# Minibinder variants against a DUF2188 domain-containing protein

The target is a DUF2188 domain-containing protein from Rhizobiaceae.

Target sequence: MEKCFDIIPHSSGWIYVIDGKASASYPSYSLALKAARLHALRETDTLRRIVFRRQELNGQMIAVKPEGSRPAV

Starting binder, the first reference: SLSEEQVVDMMLPGLEKLLKGIMKKKDAKKVVSALKKIMAGTASDDEIKMFKKHYRESKKVREHIDNYLRNLKYVN

Predicted starting complex, target first:
Amino acid sequence: MEKCFDIIPHSSGWIYVIDGKASASYPSYSLALKAARLHALRETDTLRRIVFRRQELNGQMIAVKPEGSRPAV
Amino acid sequence: SLSEEQVVDMMLPGLEKLLKGIMKKKDAKKVVSALKKIMAGTASDDEIKMFKKHYRESKKVREHIDNYLRNLKYVN
């Protein structure tokens, strides 16, 4: 069972949504994602995978690349 | 001018100093290094587990980390 954080543009910036609840607004996508990753640390269930998705301009959700390795140069 | 990422990184030494007041210098460095990797999405499972252990076991660590988190929304 995966837990999913959706990073979405919202009127004054960006928010993340988890379990149907929206975060405060962050000034940028990068800050919202950083905040979402830190929020995910509060999960006590270490066996669940945490996934992040970003909303594109066309409204579609794409996966944020799973991290745990460096991207290729 | 400073990028958003540069401002976020500049806040980390202050956090490290606070953690050194409540744990060994070596451990404080490891916790901050793990936090930076967590924010970047590059932390290993072992780094995440180590960070969560410190976060779970110490109210002062939780307070310092939570304050750092609150301050992220003020980075312009």
């Amino acid at each position: 069972m995966e837990k999913c954080f959706d990073i979405i543009p919202h009127s004054s910036g960006w928010i993340y949504v988890i379990d149907g609840k929206a975060s405060a607004s962050y000034p940028s996508y990068s800050l919202a994602l950083k905040a979402a990753r830190l929020h995910a640390l509060r999960e006590t269930d270490t066996l669940r995978r945490i996934v992040f998705r970003r909303q594109e301009l066309n409204g579609q959700m794409i996966a944020v690349k799973p991290e745990g390795s460096r991207p290729a140069v | 001018s400073l990028s958003e990422e540069q401002v976020v990184d500049m806040m980390l030494p202050g956090l490290e100093k606070l953690l050194k007041g409540i744990m060994k210098k070596k451990d404080a460095k490891k916790v901050v290094s793990a936090l930076k990797k967590i924010m970047a999405g590059t932390a290993s499972d072992d780094e995440i587990k180590m960070f969560k252990k410190h976060y779970r076991e110490s109210k002062k660590v939780r307070e310092h980390i939570d304050n750092y988190l609150r301050n992220l929304k003020y980075v312009n």

All structures and changes in binding come from prediction, not measurement.

## 1. p.Met39Trp

Problem: What does p.Met39Trp do in binder helix 2?

Solution: Predicted binding is reduced, so the reference stays. Methionine lies against target Lys34 and Leu38, and its backbone hydrogen-bonds to target Arg37. The mutant cannot be placed reliably; a rigid indole may fit poorly where a flexible chain sits.

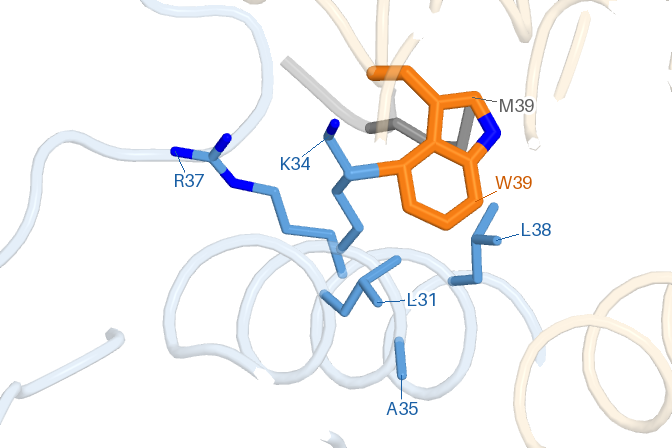
Replacement p.Met39Trp (old side chain gray, new orange) near target Lys34, Arg37 and Leu38 (blue). In every panel, a dashed line is a polar contact in that particular model; the discussion ignores those that don't recur across predictions.

## 2. p.Leu35Trp + p.Met39Tyr

Problem: How does p.Leu35Trp + p.Met39Tyr fare in helix 2?

Solution: The pair greatly reduces predicted binding and is dropped. Both original residues touch target Leu38, while the mutant's placement is uncertain. The aromatics may crowd this patch, but neither can be blamed alone.

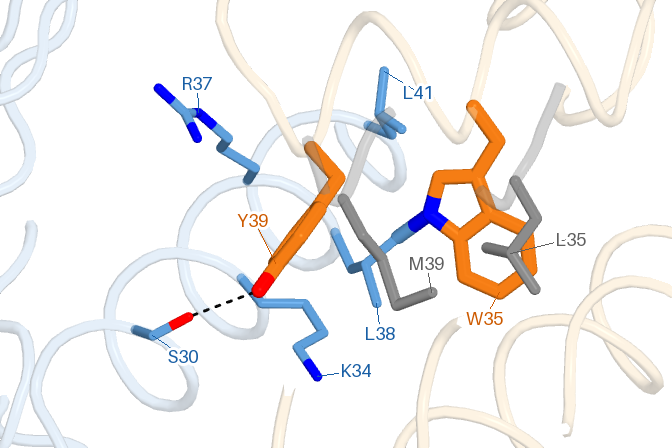
Replacements p.Leu35Trp + p.Met39Tyr near target Lys34, Leu38 and Leu41.

## 3. p.Gly41Ser

Problem: What follows from p.Gly41Ser, in the loop after helix 2?

Solution: Predicted binding is sharply reduced, and glycine stays. It only grazes target Arg37, and the mutant has no dependable bound model. Contacts offer little explanation; the turn may need glycine's backbone freedom.

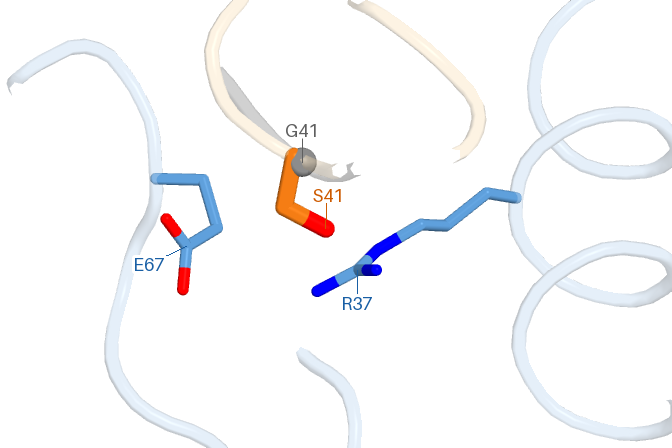
Replacement p.Gly41Ser, overlaid on the reference pose, with target Arg37 and Glu67.

## 4. p.Leu72Glu

Problem: How does helix 4 take p.Leu72Glu?

Solution: Predicted binding is greatly reduced, so leucine remains. It lightly brushes target Leu31, Lys34 and Leu38. The mutant finds no convincing position, perhaps because a charge is costly in these largely nonpolar surroundings.

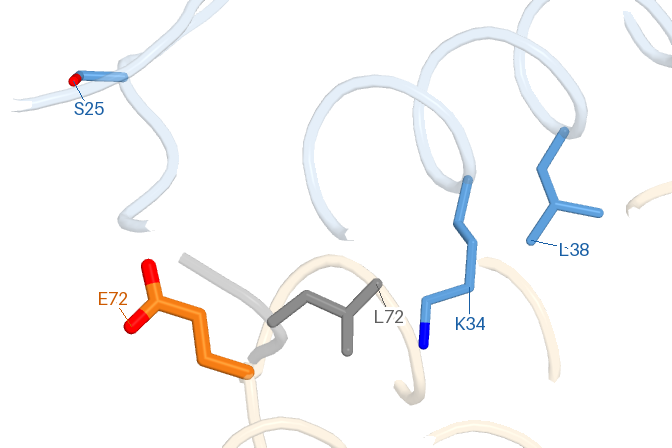
Replacement p.Leu72Glu near target Ser25, Lys34 and Leu38.

## 5. p.Lys73Gln

Problem: What is the effect of p.Lys73Gln in helix 4?

Solution: Predicted binding improves, and this mutant becomes the reference. Lysine rests against target Tyr26; glutamine keeps that contact and adds target Ala24, so a neutral amide may suit this uncharged patch. Elsewhere, binder Arg56 gains a salt bridge to target Asp45, and binder Leu69 reaches target Arg42.

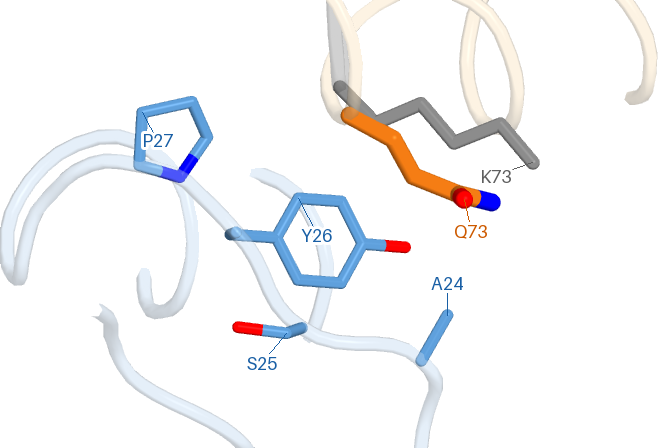
Replacement p.Lys73Gln beside target Ala24 and Tyr26.

## 6. p.Asp66Glu

Problem: Does lengthening an acid in helix 4, p.Asp66Glu, matter?

Solution: Predicted binding is essentially unchanged, and aspartate stays. Either acid forms a salt bridge with target Arg42. Glutamate also leans against that arginine while binder Leu69 ceases to, possibly an even trade.

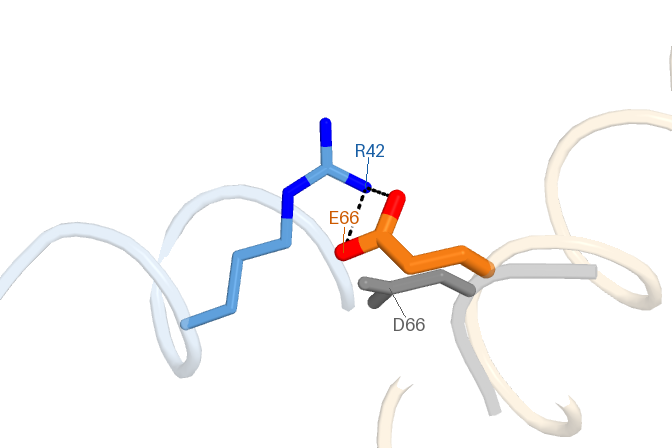
Replacement p.Asp66Glu beside target Arg42.

## 7. p.Lys52Phe

Problem: What happens with p.Lys52Phe in helix 3?

Solution: A large reduction in predicted binding leaves lysine in place. It contacts target Leu41 and Asp45, forms a salt bridge with the latter, and hydrogen-bonds to the backbone of target Leu41 and Thr44. A phenyl ring cannot supply those polar bonds, which may be why the mutant lacks a reliable placement.

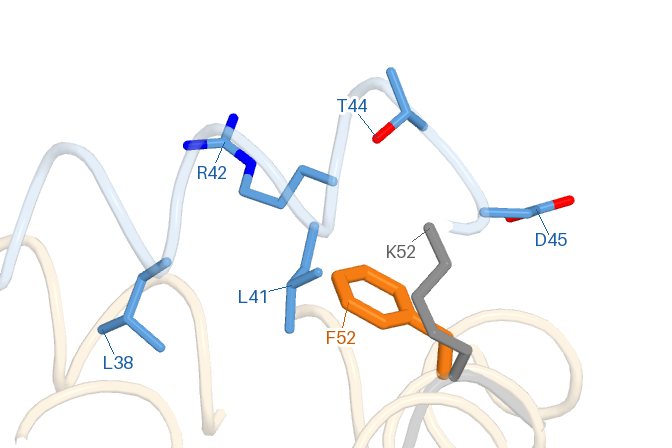
Replacement p.Lys52Phe, overlaid on the reference pose, with target Leu41, Thr44 and Asp45.

## 8. p.Ile48Thr + p.Leu69Thr

Problem: How does p.Ile48Thr + p.Leu69Thr fare in helices 3 and 4?

Solution: Predicted binding is greatly improved, giving a new reference. Binder position 48 nearly lets go of target Leu41, while position 69 keeps target Ala35 and Leu38 but leaves Arg42. Binder Lys52 loses its hydrogen bonds to the target backbone, and binder Arg56 its salt bridge. These losses do not explain the gain. Smaller side chains may let the helices settle better, but neither replacement is tested alone.

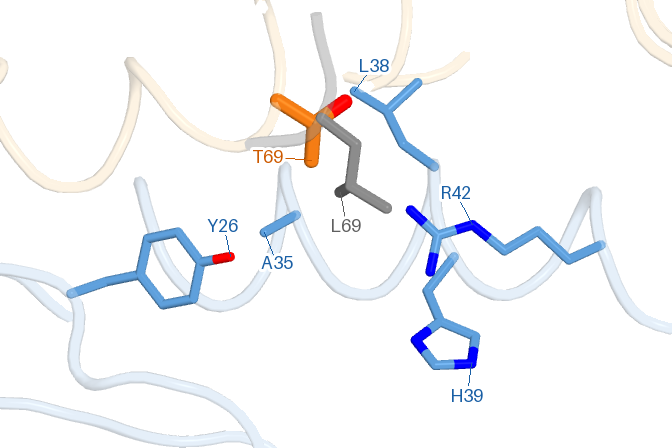
Replacement p.Leu69Thr near target Ala35, Leu38 and Arg42.

## 9. p.Glu4Asn + p.Leu72Met

Problem: What does p.Glu4Asn + p.Leu72Met do in helices 1 and 4?

Solution: Predicted binding is strongly reduced, and neither is kept. Asparagine retains glutamate's contact with target Leu31 but not its hydrogen bonds to target Ser28 and Ser30. Methionine, like leucine, meets target Tyr26, Lys34 and Ala35, but misses Leu31. Binder Val8 picks up that leucine, while binder Tyr55 loses its hydrogen bond to target Arg42. Either replacement, or both, could be responsible.

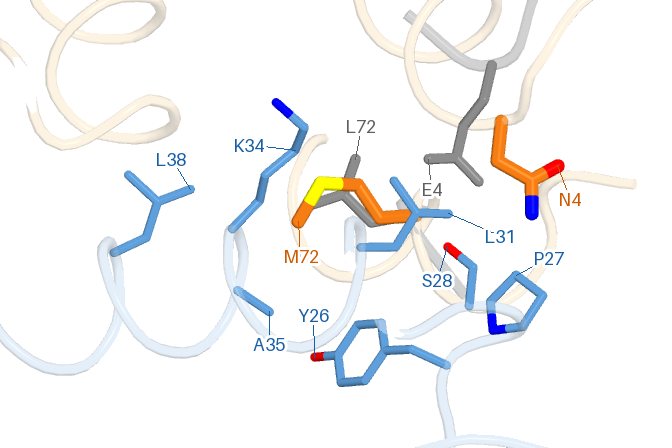
Replacements p.Glu4Asn + p.Leu72Met near target Tyr26, Ser28, Leu31 and Lys34.

## 10. p.Thr42Val

Problem: How does the loop after helix 2 take p.Thr42Val?

Solution: The mutant leaves predicted binding about the same and is set aside. Threonine skims target Glu67 and Ser69, whereas valine sits against Glu67. A nonpolar contact with this charged loop residue probably offers little.

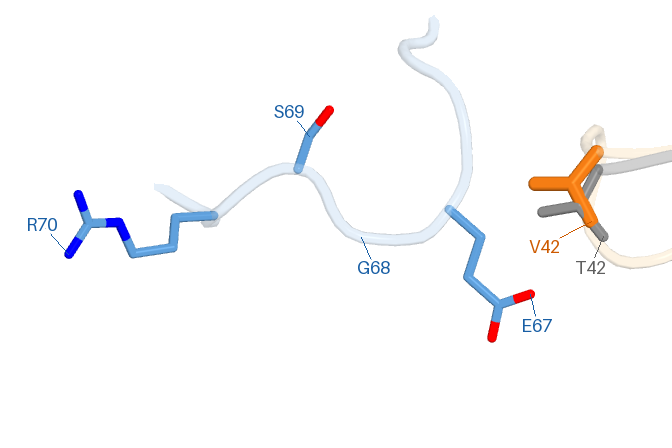
Replacement p.Thr42Val near target Glu67 and Ser69.

## 11. p.Met39Leu

Problem: What comes of p.Met39Leu in helix 2?

Solution: Predicted binding is reduced, so methionine stays. Leucine preserves the contacts with target Lys34, Arg37 and Leu38. However, binder Ile38 loses target Leu38, while binder Thr42 gains target Glu67. Together with the aromatic mutants, this suggests that the site prefers a flexible, unbranched chain.

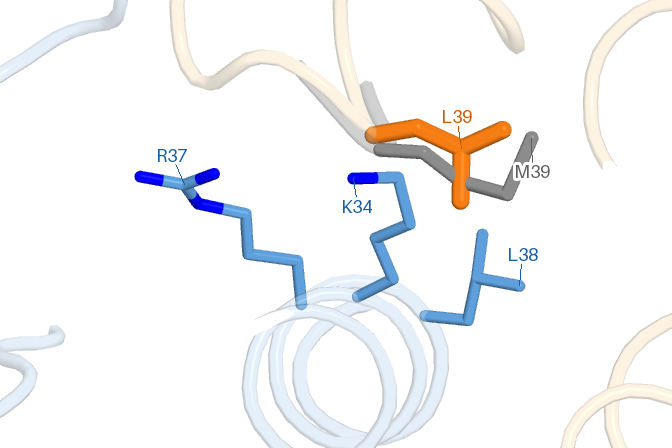
Replacement p.Met39Leu beside target Lys34, Arg37 and Leu38.

## 12. p.Val8Asn

Problem: What is the effect of p.Val8Asn in helix 1?

Solution: It greatly reduces predicted binding and is dropped. Valine nestles against target Lys34, which asparagine hardly reaches. Binder Glu4 also loses target Leu31, and binder Ile38 loses target Arg37 and Leu38. The lysine's hydrocarbon stem likely favors a nonpolar partner.

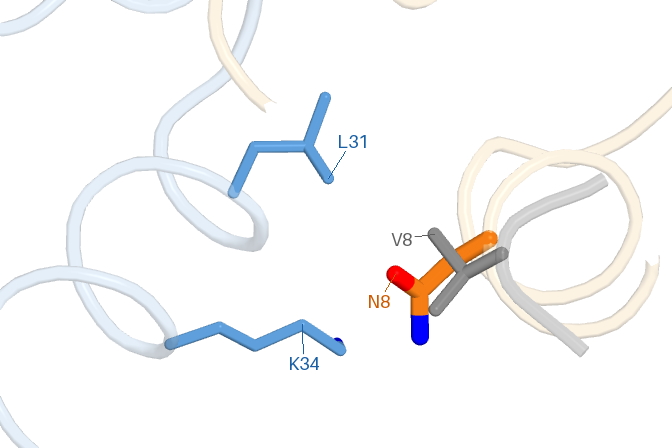
Replacement p.Val8Asn near target Leu31 and Lys34.

## 13. p.Phe51Val

Problem: How does p.Phe51Val fare in helix 3?

Solution: With improved predicted binding, this mutant becomes the reference. Both side chains touch target Leu41. Binder Tyr55 now meets it too, and binder Lys52 hydrogen-bonds to the backbone of target Glu43. Binder Leu35 and Ile38 lose target Leu38, and Ile38 also leaves target Leu41. Less bulk may let helix 3 sit better, at some cost to helix 2.

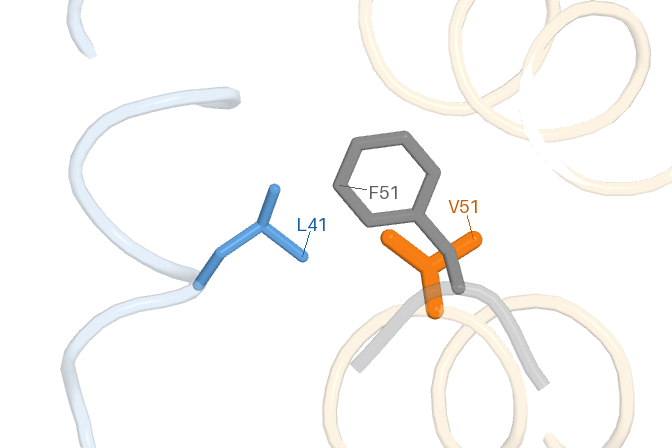
Replacement p.Phe51Val beside target Leu41.

## 14. p.Tyr68Phe

Problem: What does p.Tyr68Phe do in helix 4?

Solution: Predicted binding holds roughly steady, and tyrosine remains. Either ring lies against target Leu38, suggesting that the hydroxyl contributes little.

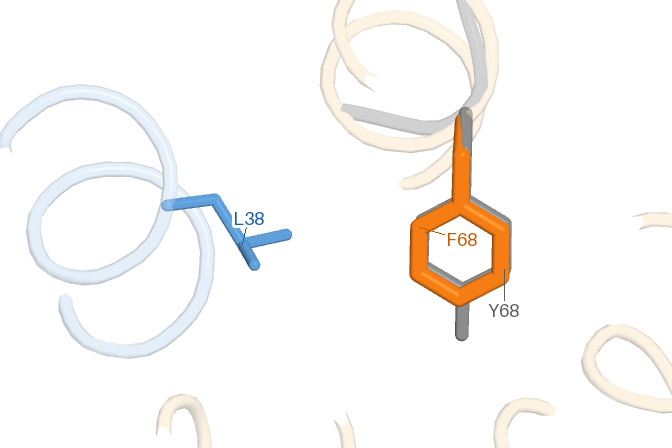
Replacement p.Tyr68Phe beside target Leu38.

## 15. p.Lys30Glu

Problem: What follows the charge reversal p.Lys30Glu in helix 2?

Solution: Predicted binding is practically unchanged, and the reference stands. Neither residue makes lasting contact with the target, which probably explains the tolerance.

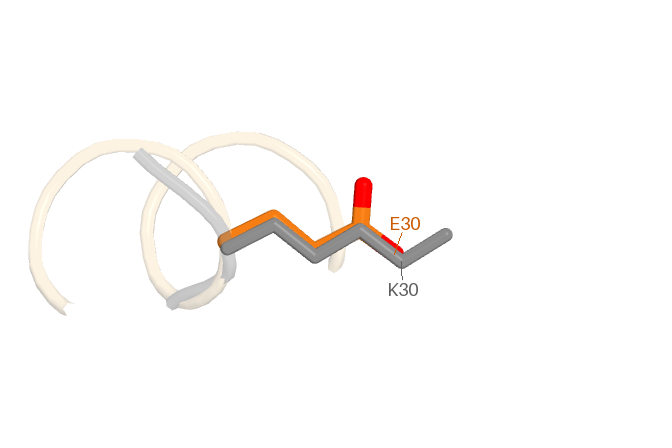
Replacement p.Lys30Glu, with no target residue near enough to draw.

## 16. p.Val75Trp

Problem: How does the binder's tail take p.Val75Trp?

Solution: Predicted binding is reduced, so valine stays. Both residues touch target Leu31, but with tryptophan, binder Leu72 loses target Lys34 and binder Lys52 loses its bond to target Glu43. The large ring may nudge the binder out of position.

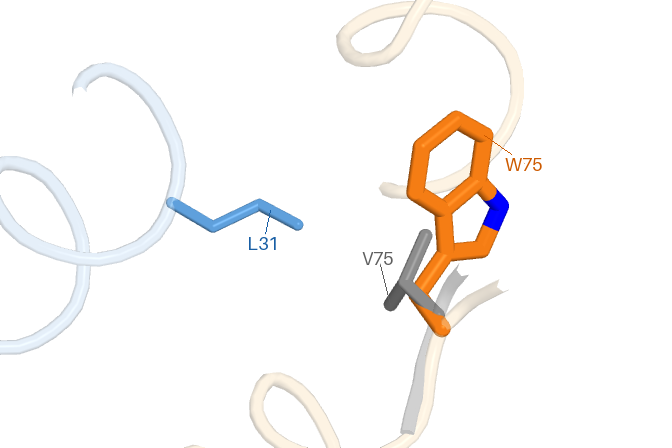
Replacement p.Val75Trp beside target Leu31.

## The best design and what the target favors

The best design is mutant 13, carrying p.Ile48Thr + p.Phe51Val + p.Leu69Thr + p.Lys73Gln. Its predicted binding is greatly improved over the start, and its interface is modelled with confidence.

Final sequence: SLSEEQVVDMMLPGLEKLLKGIMKKKDAKKVVSALKKIMAGTASDDETKMVKKHYRESKKVREHIDNYTRNLQYVN

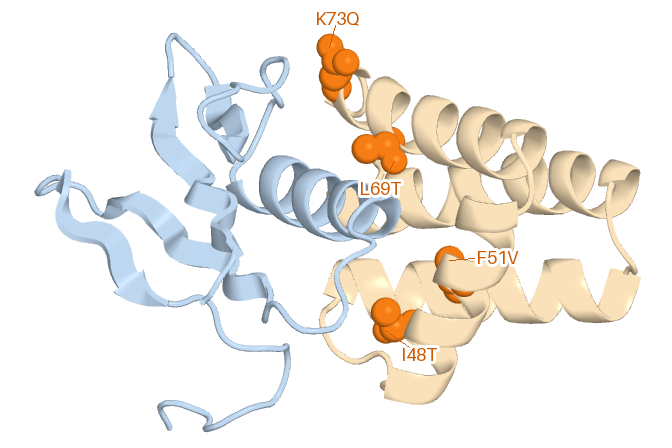
The final complex, with the target pale blue, the binder pale orange and side chains differing from the start as orange spheres.

The predictions favor moderately sized nonpolar side chains along the target helix bearing Leu31, Lys34, Leu38 and Leu41: binder Val8, Met39, Val51, Leu72 and Val75. Tyrosine or phenylalanine serves at binder position 68. Threonines at 48 and 69 are favored as a pair, and neutral Gln73 is preferred beside target Ala24 and Tyr26.

Polar contacts flank this surface in the model. Binder Glu4 hydrogen-bonds to target Ser28 and Ser30, and binder Glu5 pairs with target Lys34. Binder Lys52 bonds to the target backbone, while binder Tyr55 and an acid at 66 engage target Arg42.

The predictions argue against bulky aromatics at binder positions 39, 51, 52 and 75, a branched chain at 39, a polar residue at 8, an acid at 72, and giving up Gly41.